# Side-chain substitutions in a minibinder against a MarR family protein

The target is a MarR family protein from Palleronia.

Target sequence: MTDTAGLAELAELRVALHEMEGSLGLHDMTRNERDVLCAFQYAGAEKGPVSSEAAKSSDLLSSVSHATFHRSLRSLLEKGYVQLAPDHRAKHYVIPSEASPCAR

Starting minibinder: MRELIRLLRDIMEDDLSGLNELLRRLARAVREVRGGVERWVAAAASAERRGAPEAEVRRIRATRHQLILKVLLLRASHDILERKFIQKIARDNS

Structure prediction before any mutation:
Amino acid sequence: MTDTAGLAELAELRVALHEMEGSLGLHDMTRNERDVLCAFQYAGAEKGPVSSEAAKSSDLLSSVSHATFHRSLRSLLEKGYVQLAPDHRAKHYVIPSEASPCAR
Amino acid sequence: MRELIRLLRDIMEDDLSGLNELLRRLARAVREVRGGVERWVAAAASAERRGAPEAEVRRIRATRHQLILKVLLLRASHDILERKFIQKIARDNS
């Protein structure tokens, strides 16, 4: 597949992703919040505790300020997408495996 | 899915064969999750119409949560791969 054909296919996939995001009601989540959650997923927060430092160091967050990161993380905690790890006092988080109340 | 993001992080921009392989994997994953979202939309609409029991509603809500996580990983994967393709094109033209 040529480079140009690859970009065209990626554009088709971007449209599909946009439609799915709309269907799932992700409009209440900001781009920064989505990126922070992905950083935790990428760091393995579904499998075990991930420190906020480990998540923040992700390439996904290279343009995200320290203040914006913590504001987004607090919002994700409030919405139930992440939780403080059960055996940690602070700075370690997990993505719960069961449903949490999704933000209204 | 995390395996896909892991592979995307490590792949070199000048490895066109590898990039195309990952693009095929991404496209397959997107198609599978889209099917799940479509089924979830139908199930949620049916449950609402019928006033479904609480256990069914909880299951539908849990499914939405899992689909959200999958879609966010697919979006991240897509954006990484798109950047790698753009970087390769820029390098090839320099």
């Amino acid at each position: 597949m040529t480079d140009t054909a690859g970009l065209a296919e990626l554009a088709e996939l971007r449209v599909a992703l946009h439609e799915m995001e709309g269907s799932l009601g992700l409009h209440d989540m900001t781009r920064n919040e989505r990126d922070v959650l992905c950083a935790f997923q990428y760091a393995g927060a579904e499998k075990g505790p991930v420190s906020s430092e480990a998540a923040k160091s992700s390439d996904l967050l290279s343009s995200v300020s320290h203040a914006t990161f913590h504001r987004s993380l607090r919002s994700l905690l409030e919405k139930g997408y992440v939780q403080l790890a059960p055996d940690h006092r602070a700075k370690h988080y997990v993505i719960p495996s069961e449903a949490s109340p999704c933000a209204r | 899915m995390r395996e896909l993001i892991r592979l995307l992080r490590d792949i070199m921009e000048d490895d066109l064969s590898g990039l195309n392989e990952l693009l095929r994997r991404l496209a397959r994953a997107v198609r599978e999750v889209r099917g799940g979202v479509e089924r979830w939309v139908a199930a949620a609409a049916s449950a609402e119409r019928r006033g479904a029991p609480e256990a069914e509603v909880r299951r539908i809500r849990a499914t939405r949560h899992q689909l959200i996580l999958k879609v966010l990983l697919l979006r991240a994967s897509h954006d990484i791969l798109e950047r790698k393709f753009i970087q390769k094109i820029a390098r090839d033209n320099s």

All structures and all changes in binding described here are computational predictions, and none has been checked by experiment.

## Contacts with target Leu24 and Lys47

The first mutant carries Leu67Val in the binder's third helix, where the leucine rests against target Leu24. It is expected to be a much stronger binder and becomes the running best. Valine keeps the Leu24 contact, although binder Val37 loses its own. Binder Met1 now meets target Glu46, binder Leu8 and Met12 reach target Tyr42, and binder Arg75 no longer lies near the like charge of target Arg14. The gain may reflect a shift in how the whole binder sits, since the local contact does not explain it.

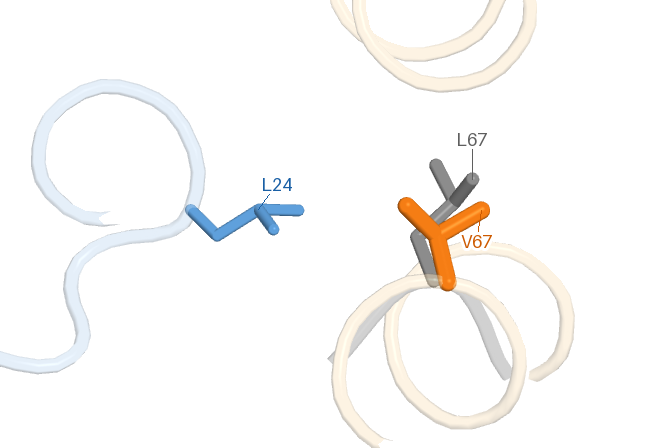
Leu67Val beside target Leu24, with the old side chain in gray, the new one in orange and target residues in blue. Each close-up shows one of several predicted models, with close polar atoms joined by dashes; only those that persist from model to model count as bonds in the text.

Arg2Glu reverses a charge in the first helix, at a residue that only grazes target Lys47. The score is essentially unchanged, and the substitution is not kept. Glutamate also makes little contact with the lysine, which probably limits any benefit from the opposite charges. Elsewhere, a salt bridge between binder Arg34 and target Glu19 disappears.

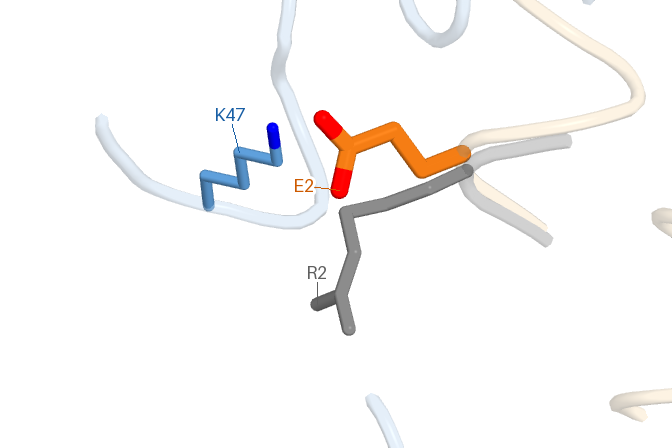
Arg2Glu and target Lys47.

The next mutant combines Arg2Glu with Val67Leu, Ser77Ala and Ile80Thr. Arg2 lies at the fringe of target Lys47, Val67 touches target Leu24, Ser77 has no stable partner and Ile80 brushes target Leu60. This combination is superior by the score, and all four substitutions are carried forward. Glu2 now forms a salt bridge with Lys47, and Leu67 and binder Val37 both contact Leu24, while Ala77 and Thr80 make no lasting target contact. The salt bridge is a plausible contributor, but Arg2Glu alone made no difference and the credit cannot be assigned.

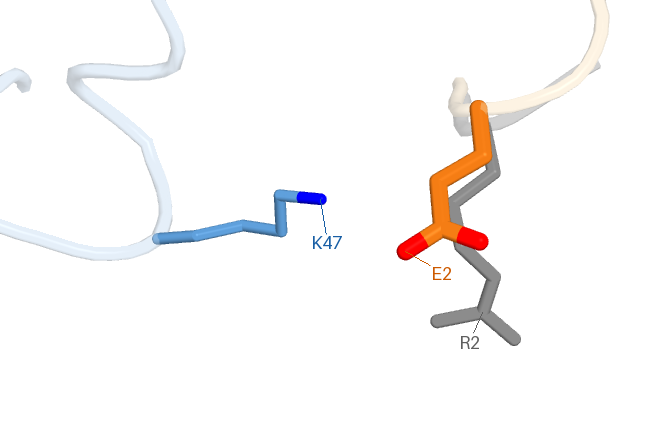
Arg2Glu, one of four substitutions in this mutant, with target Lys47.

## Around target Met20 and Glu21

Val33Tyr places an aromatic ring in the second helix, where valine makes only marginal contact with target Met20. No appreciable change in affinity is predicted. Tyrosine engages the methionine no more closely, suggesting that the extra bulk finds no surface to cover.

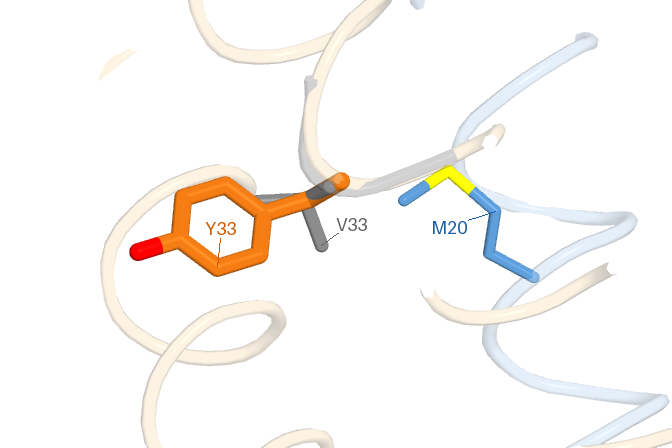
Val33Tyr and target Met20.

Ala27Lys, Thr63Ser, Gln66Asn and Arg75Lys are introduced together. Ala27 lies against target Leu13, and Thr63 has no persistent contact. Gln66 forms a hydrogen bond with the backbone of target Ser97, and Arg75 pairs with target Glu21. The mutant is expected to be a weaker binder and is set aside. Lys27 adds a salt bridge to target Glu9, and Ser63 remains unengaged, but the shorter Asn66 loses the backbone bond. Lys75 retains Glu21 while approaching the positive charge of target Arg34, and binder Val71 loses target Glu21 and Leu24. These costs may together outweigh the new ion pair.

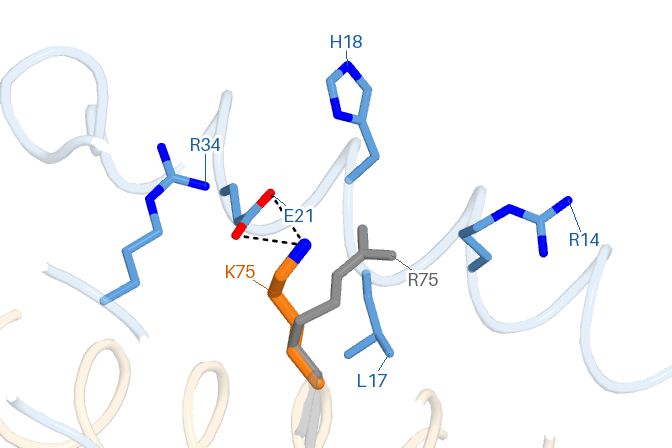
Arg75Lys with target Arg14, Leu17, His18, Glu21 and Arg34.

Val33Thr returns to the valine at the edge of target Met20. By the score, this mutant is level with the running best, which stands. Threonine, similar in shape but more polar, does settle against the methionine. Taken with the tyrosine result, this suggests that position 33 contributes little.

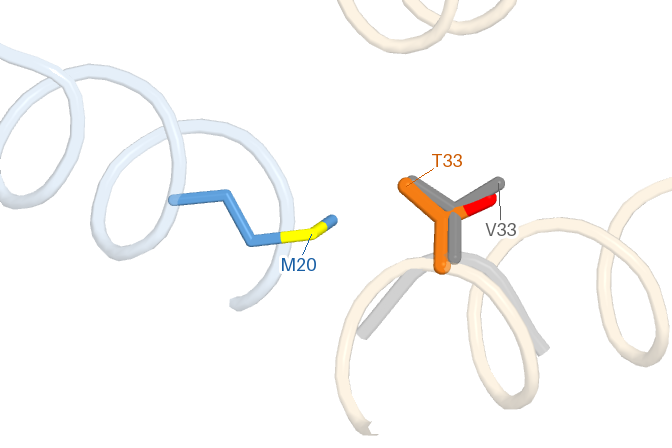
Val33Thr and target Met20.

## Target Lys47 and the Glu9–Leu13 surface

Glu2Arg restores the original residue in place of the glutamate paired with target Lys47. Affinity is expected to stay about the same, and Glu2 is retained. Arginine replaces the salt bridge with two neighboring positive charges, apparently at little cost, perhaps because water screens charges at this edge. The bridge is therefore unlikely to account by itself for the earlier four-substitution gain.

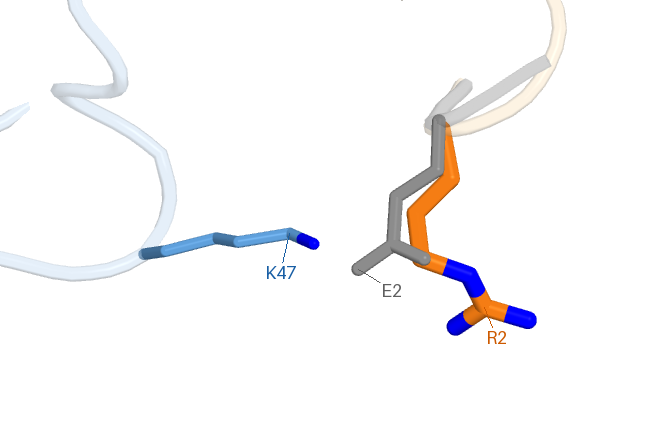
Glu2Arg and target Lys47.

Another mutant contains Leu23Tyr, Ala27Ser, Arg64Gln and Glu82Asp. Leu23 covers target Met1, Gly6, Glu9 and Leu10, and Ala27 touches target Leu13. Arg64 lies against target Leu24 and bonds to its backbone, while Glu82 pairs with target Arg14. The result is neither superior nor inferior by the score, and nothing is carried forward. Tyr23 exchanges Gly6 for Leu13 and adds a hydrogen bond to Glu9, while Ser27 stays on Leu13. Gln64 preserves the backbone bond without the packing, and the shorter Asp82 loses its salt bridge. Gains and losses may cancel, or each may be small.

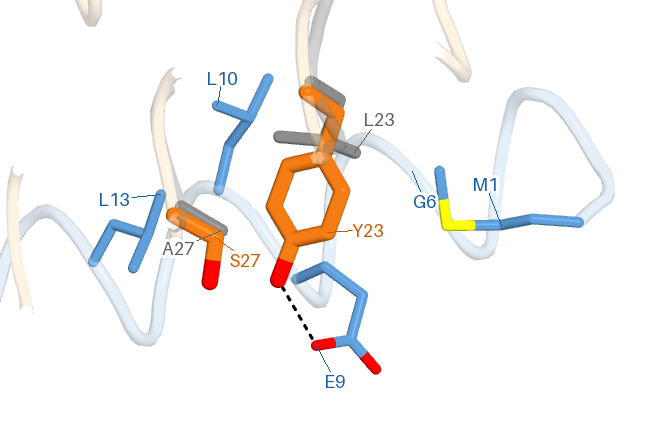
Leu23Tyr and Ala27Ser with target Met1, Gly6, Glu9, Leu10 and Leu13.

## Hydrophobic contacts with target Leu24 and Leu10

Leu67Ser puts a small polar residue where leucine meets target Leu24. Predicted affinity is little affected, and leucine stays. Serine still touches Leu24, so a large hydrophobic side chain seems unnecessary here. This tolerance also cautions against reading the initial gain with valine as a simple matter of better local packing.

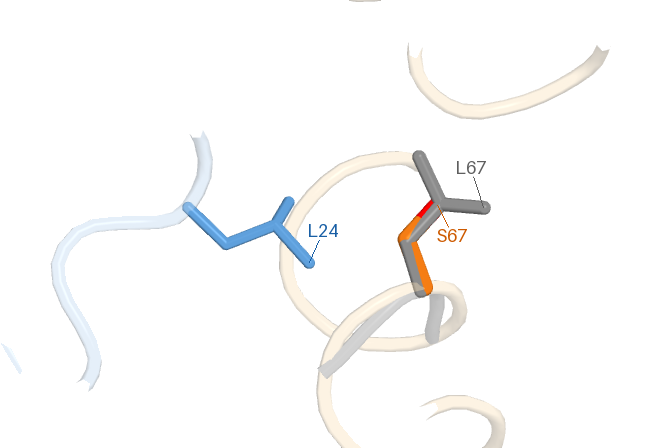
Leu67Ser and target Leu24.

Leu81Tyr enlarges a third-helix residue that sits against target Leu10. The mutant scores on a par with the running best and does not replace it. Tyrosine holds the same contact, and binder Glu82 gains one with Leu10 as binder His78 loses its packing there. Binder Asn20 also gives up its hydrogen bond to target Met1. The ring appears to be accommodated by redistributing contacts, without net benefit.

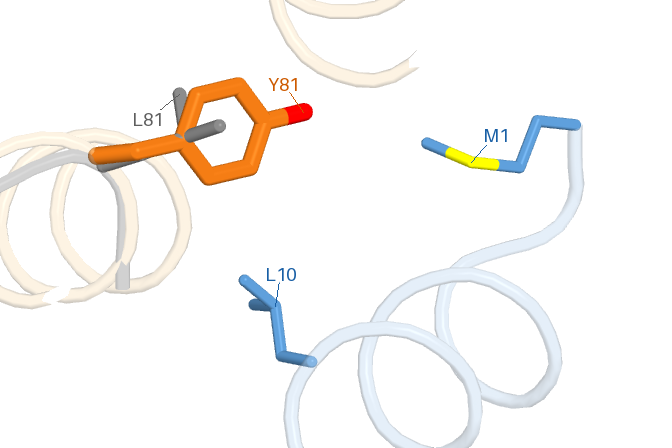
Leu81Tyr with target Met1 and Leu10.

## The Leu37–Gln41 region and the rim near target Ser23

Arg9Ile, Asn20Phe, Leu23Thr and Leu69Phe span all three helices. Arg9 rests on target Tyr42, Asn20 bonds to the backbone of target Met1, and Leu23 covers the patch from Met1 to Leu10. Leu69 fits among target Leu37, Gln41 and Ile95, with a hydrogen bond from its backbone to Gln41. The set is expected to reduce affinity sharply and is discarded. Ile9 keeps Tyr42 and Phe20 spreads over the target's first three residues, but Thr23 retains only Glu9. Phe69 keeps its neighbors, yet the hydrogen bonds at positions 20 and 69 are gone, as are those from binder His65 and Gln66 to the backbone of target Pro96 and Ser97. The ring may displace this part of the helix, compounding the loss of packing at position 23.

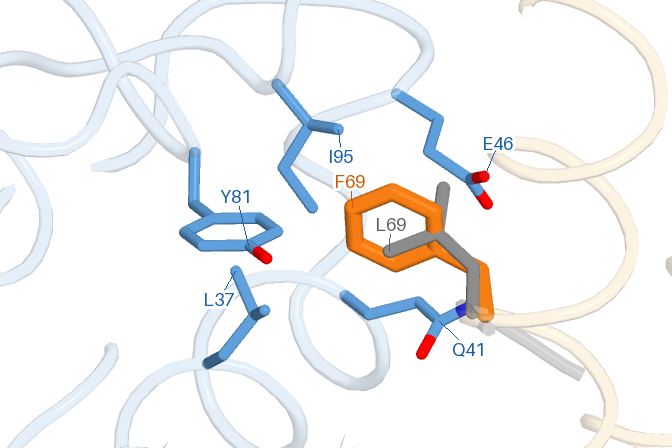
Leu69Phe with target Leu37, Gln41, Glu46, Tyr81 and Ile95.

Val41Ser alters a second-helix residue that scarcely reaches target Ser23. The score shows no real change, and valine remains. Serine has no steady target contact, while binder Trp40 picks up Ser23. Position 41 is probably too peripheral to matter much.

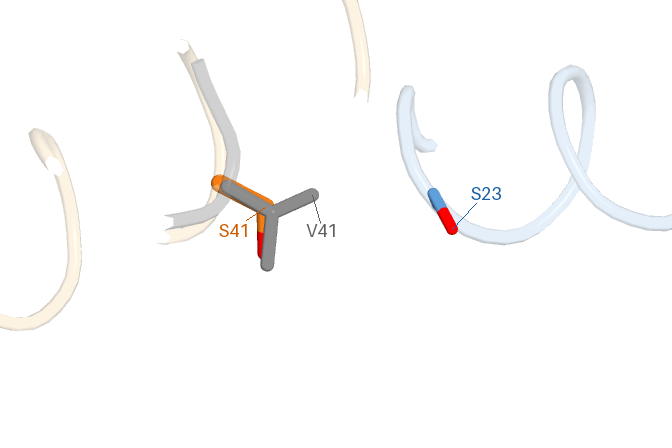
Val41Ser and target Ser23.

Gly18Asn, Ala42Arg, Leu72Val and Thr80Gln follow as a group. Of the original residues only Leu72 engages the target consistently, at Arg34 and Leu37. The mutant is expected to bind about as well as the running best and is not adopted. Asn18 and Arg42 find no partners, Val72 shifts to target Cys38, and Gln80 reaches target Leu60. Binder His65 and Ile68 also gain target Tyr81. A smaller aliphatic residue thus seems acceptable at position 72, although the added contacts could mask a cost.

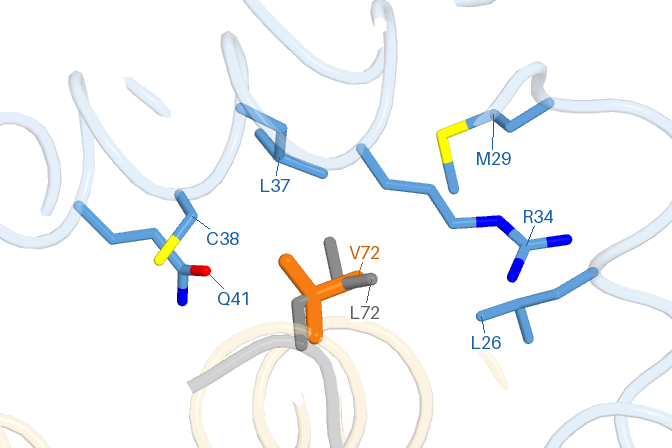
Leu72Val with target Leu26, Met29, Arg34, Leu37, Cys38 and Gln41.

## The two ends of the target chain

The next substitutions are Arg9Ile, His65Asp, Leu74Tyr and His78Thr. Arg9 contacts target Tyr42, and Leu74 contacts target Leu17. His65 bonds to the backbone of target Pro96 and lies against Glu98 and Ala99. His78 bonds to the backbone of target Leu10 and nestles among Leu10, Leu13, Arg14 and Leu17. This mutant is far inferior by the score and is dropped. Ile9 and Tyr74 keep their partners, but Asp65 and Thr78 lose the hydrogen bonds and most of the packing, and binder Gln66 releases target Ser97. Removing both histidines is the likeliest cause, with aspartate perhaps also disfavored near Glu98, though no substitution is isolated.

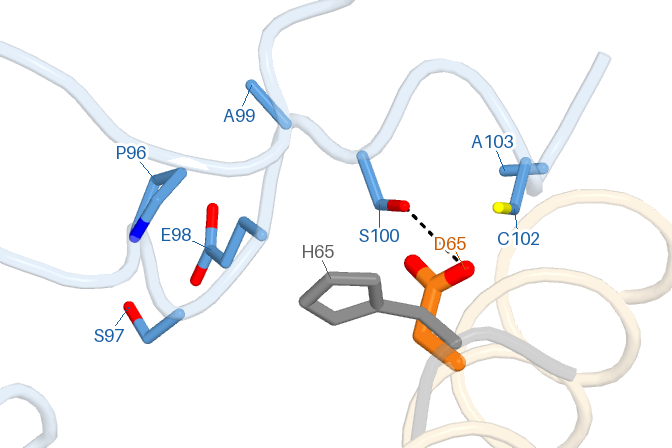
His65Asp with target Pro96, Ser97, Glu98, Ala99, Ser100, Cys102 and Ala103.

Asn20His changes the second-helix residue that touches target Met1 and bonds to its backbone. It is expected neither to enhance nor to reduce affinity noticeably, so asparagine is kept. Histidine lies against target Met1 and Thr2 and forms a hydrogen bond with Asp3, while binder Leu23 loses Met1. One polar contact seems able to stand in for another at this terminus.

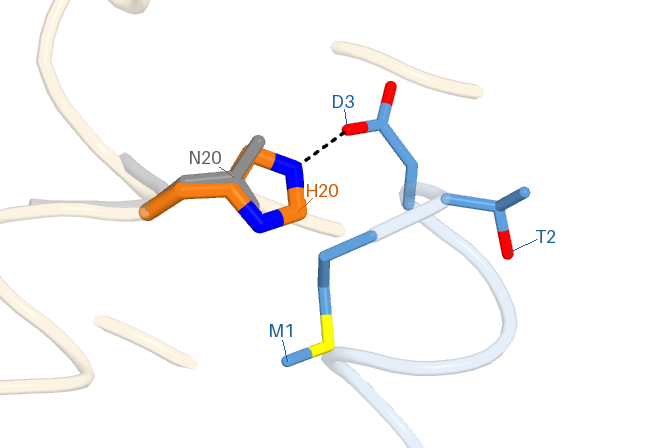
Asn20His with target Met1, Thr2 and Asp3.

## Along the binder's third helix

Arg34Leu, Leu69Ile, Leu72Tyr and Ile89Val are made together. Binder Arg34 touches target Met20, and Ile89 touches target Asp3 and Leu7. Leu69 occupies the site formed by target Leu37, Gln41 and Ile95, with Leu72 nearby on target Arg34 and Leu37. A much weaker binder is expected, and the running best is unchanged. Leu34 maintains its contact, but Val89 loses Leu7, and Ile69 keeps only its packing on Gln41, without the hydrogen bond. Tyr72 extends to target Leu26 and Met29, while binder Val71 loses target Leu24. Branching close to the backbone at position 69 and extra bulk at 72 may together unseat the helix.

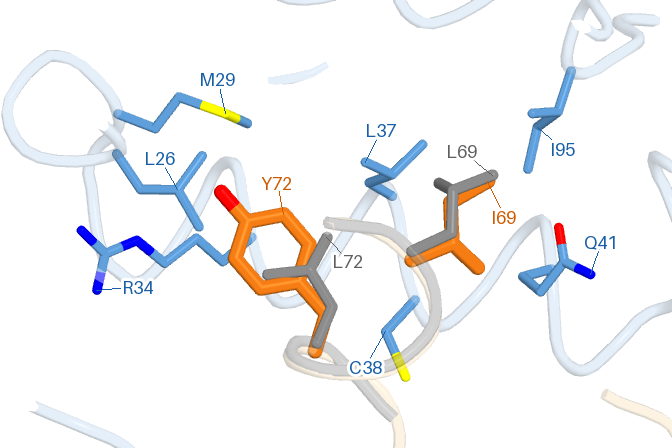
Leu72Tyr and Leu69Ile with target Leu26, Met29, Arg34, Leu37, Cys38, Gln41 and Ile95.

A further mutant combines Val37Asp, Val71Arg, Leu73Thr and His78Tyr. Both valines contact target Met20 and Leu24, with Val71 also touching Glu21. Leu73 rests on target Gln41, and His78 occupies the surface from target Leu10 to Leu17. The score places the mutant far below the running best, and it is rejected. Asp37 largely withdraws from its partners, whereas Arg71 keeps its own and adds target Leu26. Thr73 forms a hydrogen bond with Gln41, and Tyr78 reproduces the histidine's contacts. The likeliest penalty comes from placing two charges on the hydrophobic Met20–Leu24 patch, where shedding their water would be costly.

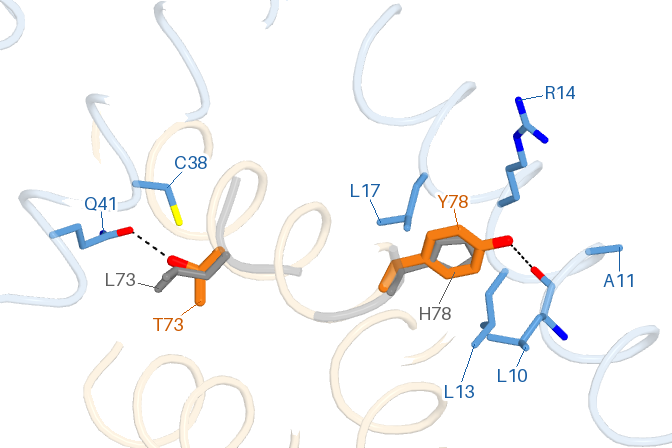
His78Tyr and Leu73Thr with target Leu10, Ala11, Leu13, Arg14, Leu17, Cys38 and Gln41.

Leu23Tyr, Ala27Asp, Leu69Glu and Phe85Lys also come as a set. Leu23 and Ala27 lie along target Met1 to Leu13, and Leu69 sits among target Leu37, Gln41 and Ile95. Phe85 covers target Asp3, Gly6, Leu7 and Leu10. These substitutions are expected to reduce affinity greatly, and none is retained. Tyr23 and Asp27 both touch Leu13, and Lys85 gains a salt bridge to Asp3 but brings a charge beside two leucines. Glu69 keeps its backbone hydrogen bond, yet loses the packing and approaches the like-charged target Glu46. Binder Gln66 again loses target Ser97. Since Tyr23 was tolerated in an earlier combination, the three new charges are the more probable cause.

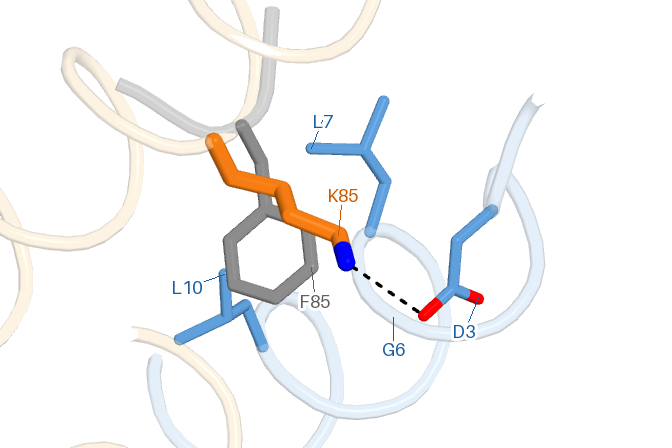
Phe85Lys with target Asp3, Gly6, Leu7 and Leu10.

## The resulting design and the preferences of the target

The best design overall differs from the start by Arg2Glu, Ser77Ala and Ile80Thr, with leucine restored at position 67. It is far superior to the starting design by the score, and its interface is predicted with confidence, although its contacts do not fully explain the gain.

Final minibinder: MEELIRLLRDIMEDDLSGLNELLRRLARAVREVRGGVERWVAAAASAERRGAPEAEVRRIRATRHQLILKVLLLRAAHDTLERKFIQKIARDNS

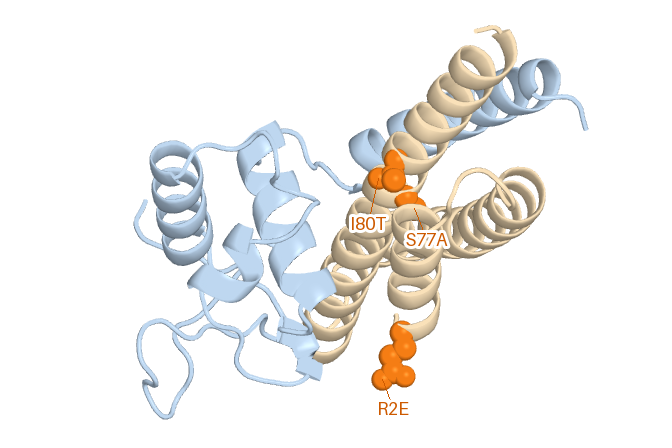
The whole final complex, with the target in pale blue, the binder in pale orange and side chains that differ from the start as orange spheres.

The predictions favor a largely nonpolar face on the binder's second and third helices. Binder Leu23 and Phe85 cover the region around target Leu10, binder Val37 and Val71 cover target Met20 and Leu24, and binder Leu69 fits among target Leu37, Gln41 and Ile95. Leucine appears preferable at position 69, since phenylalanine, isoleucine and glutamate each occur in a mutant with a large predicted loss. Position 72 appears to suit a modest aliphatic side chain, and position 23 a large one, either leucine or tyrosine.

Among polar residues, the predictions favor keeping binder His65, Gln66 and His78, which reach the target backbone at Pro96, Ser97 and Leu10. Binder positions 2, 20, 33, 41, 67 and 81 tolerate the single substitutions tried in this design, and added salt bridges bring no reliable benefit. The changes to avoid are charges on the hydrophobic patches, aromatic bulk at positions 69 and 72, and shortening of the side chains that bond to the target backbone. Each of these cautions is an inference from mutants carrying several substitutions.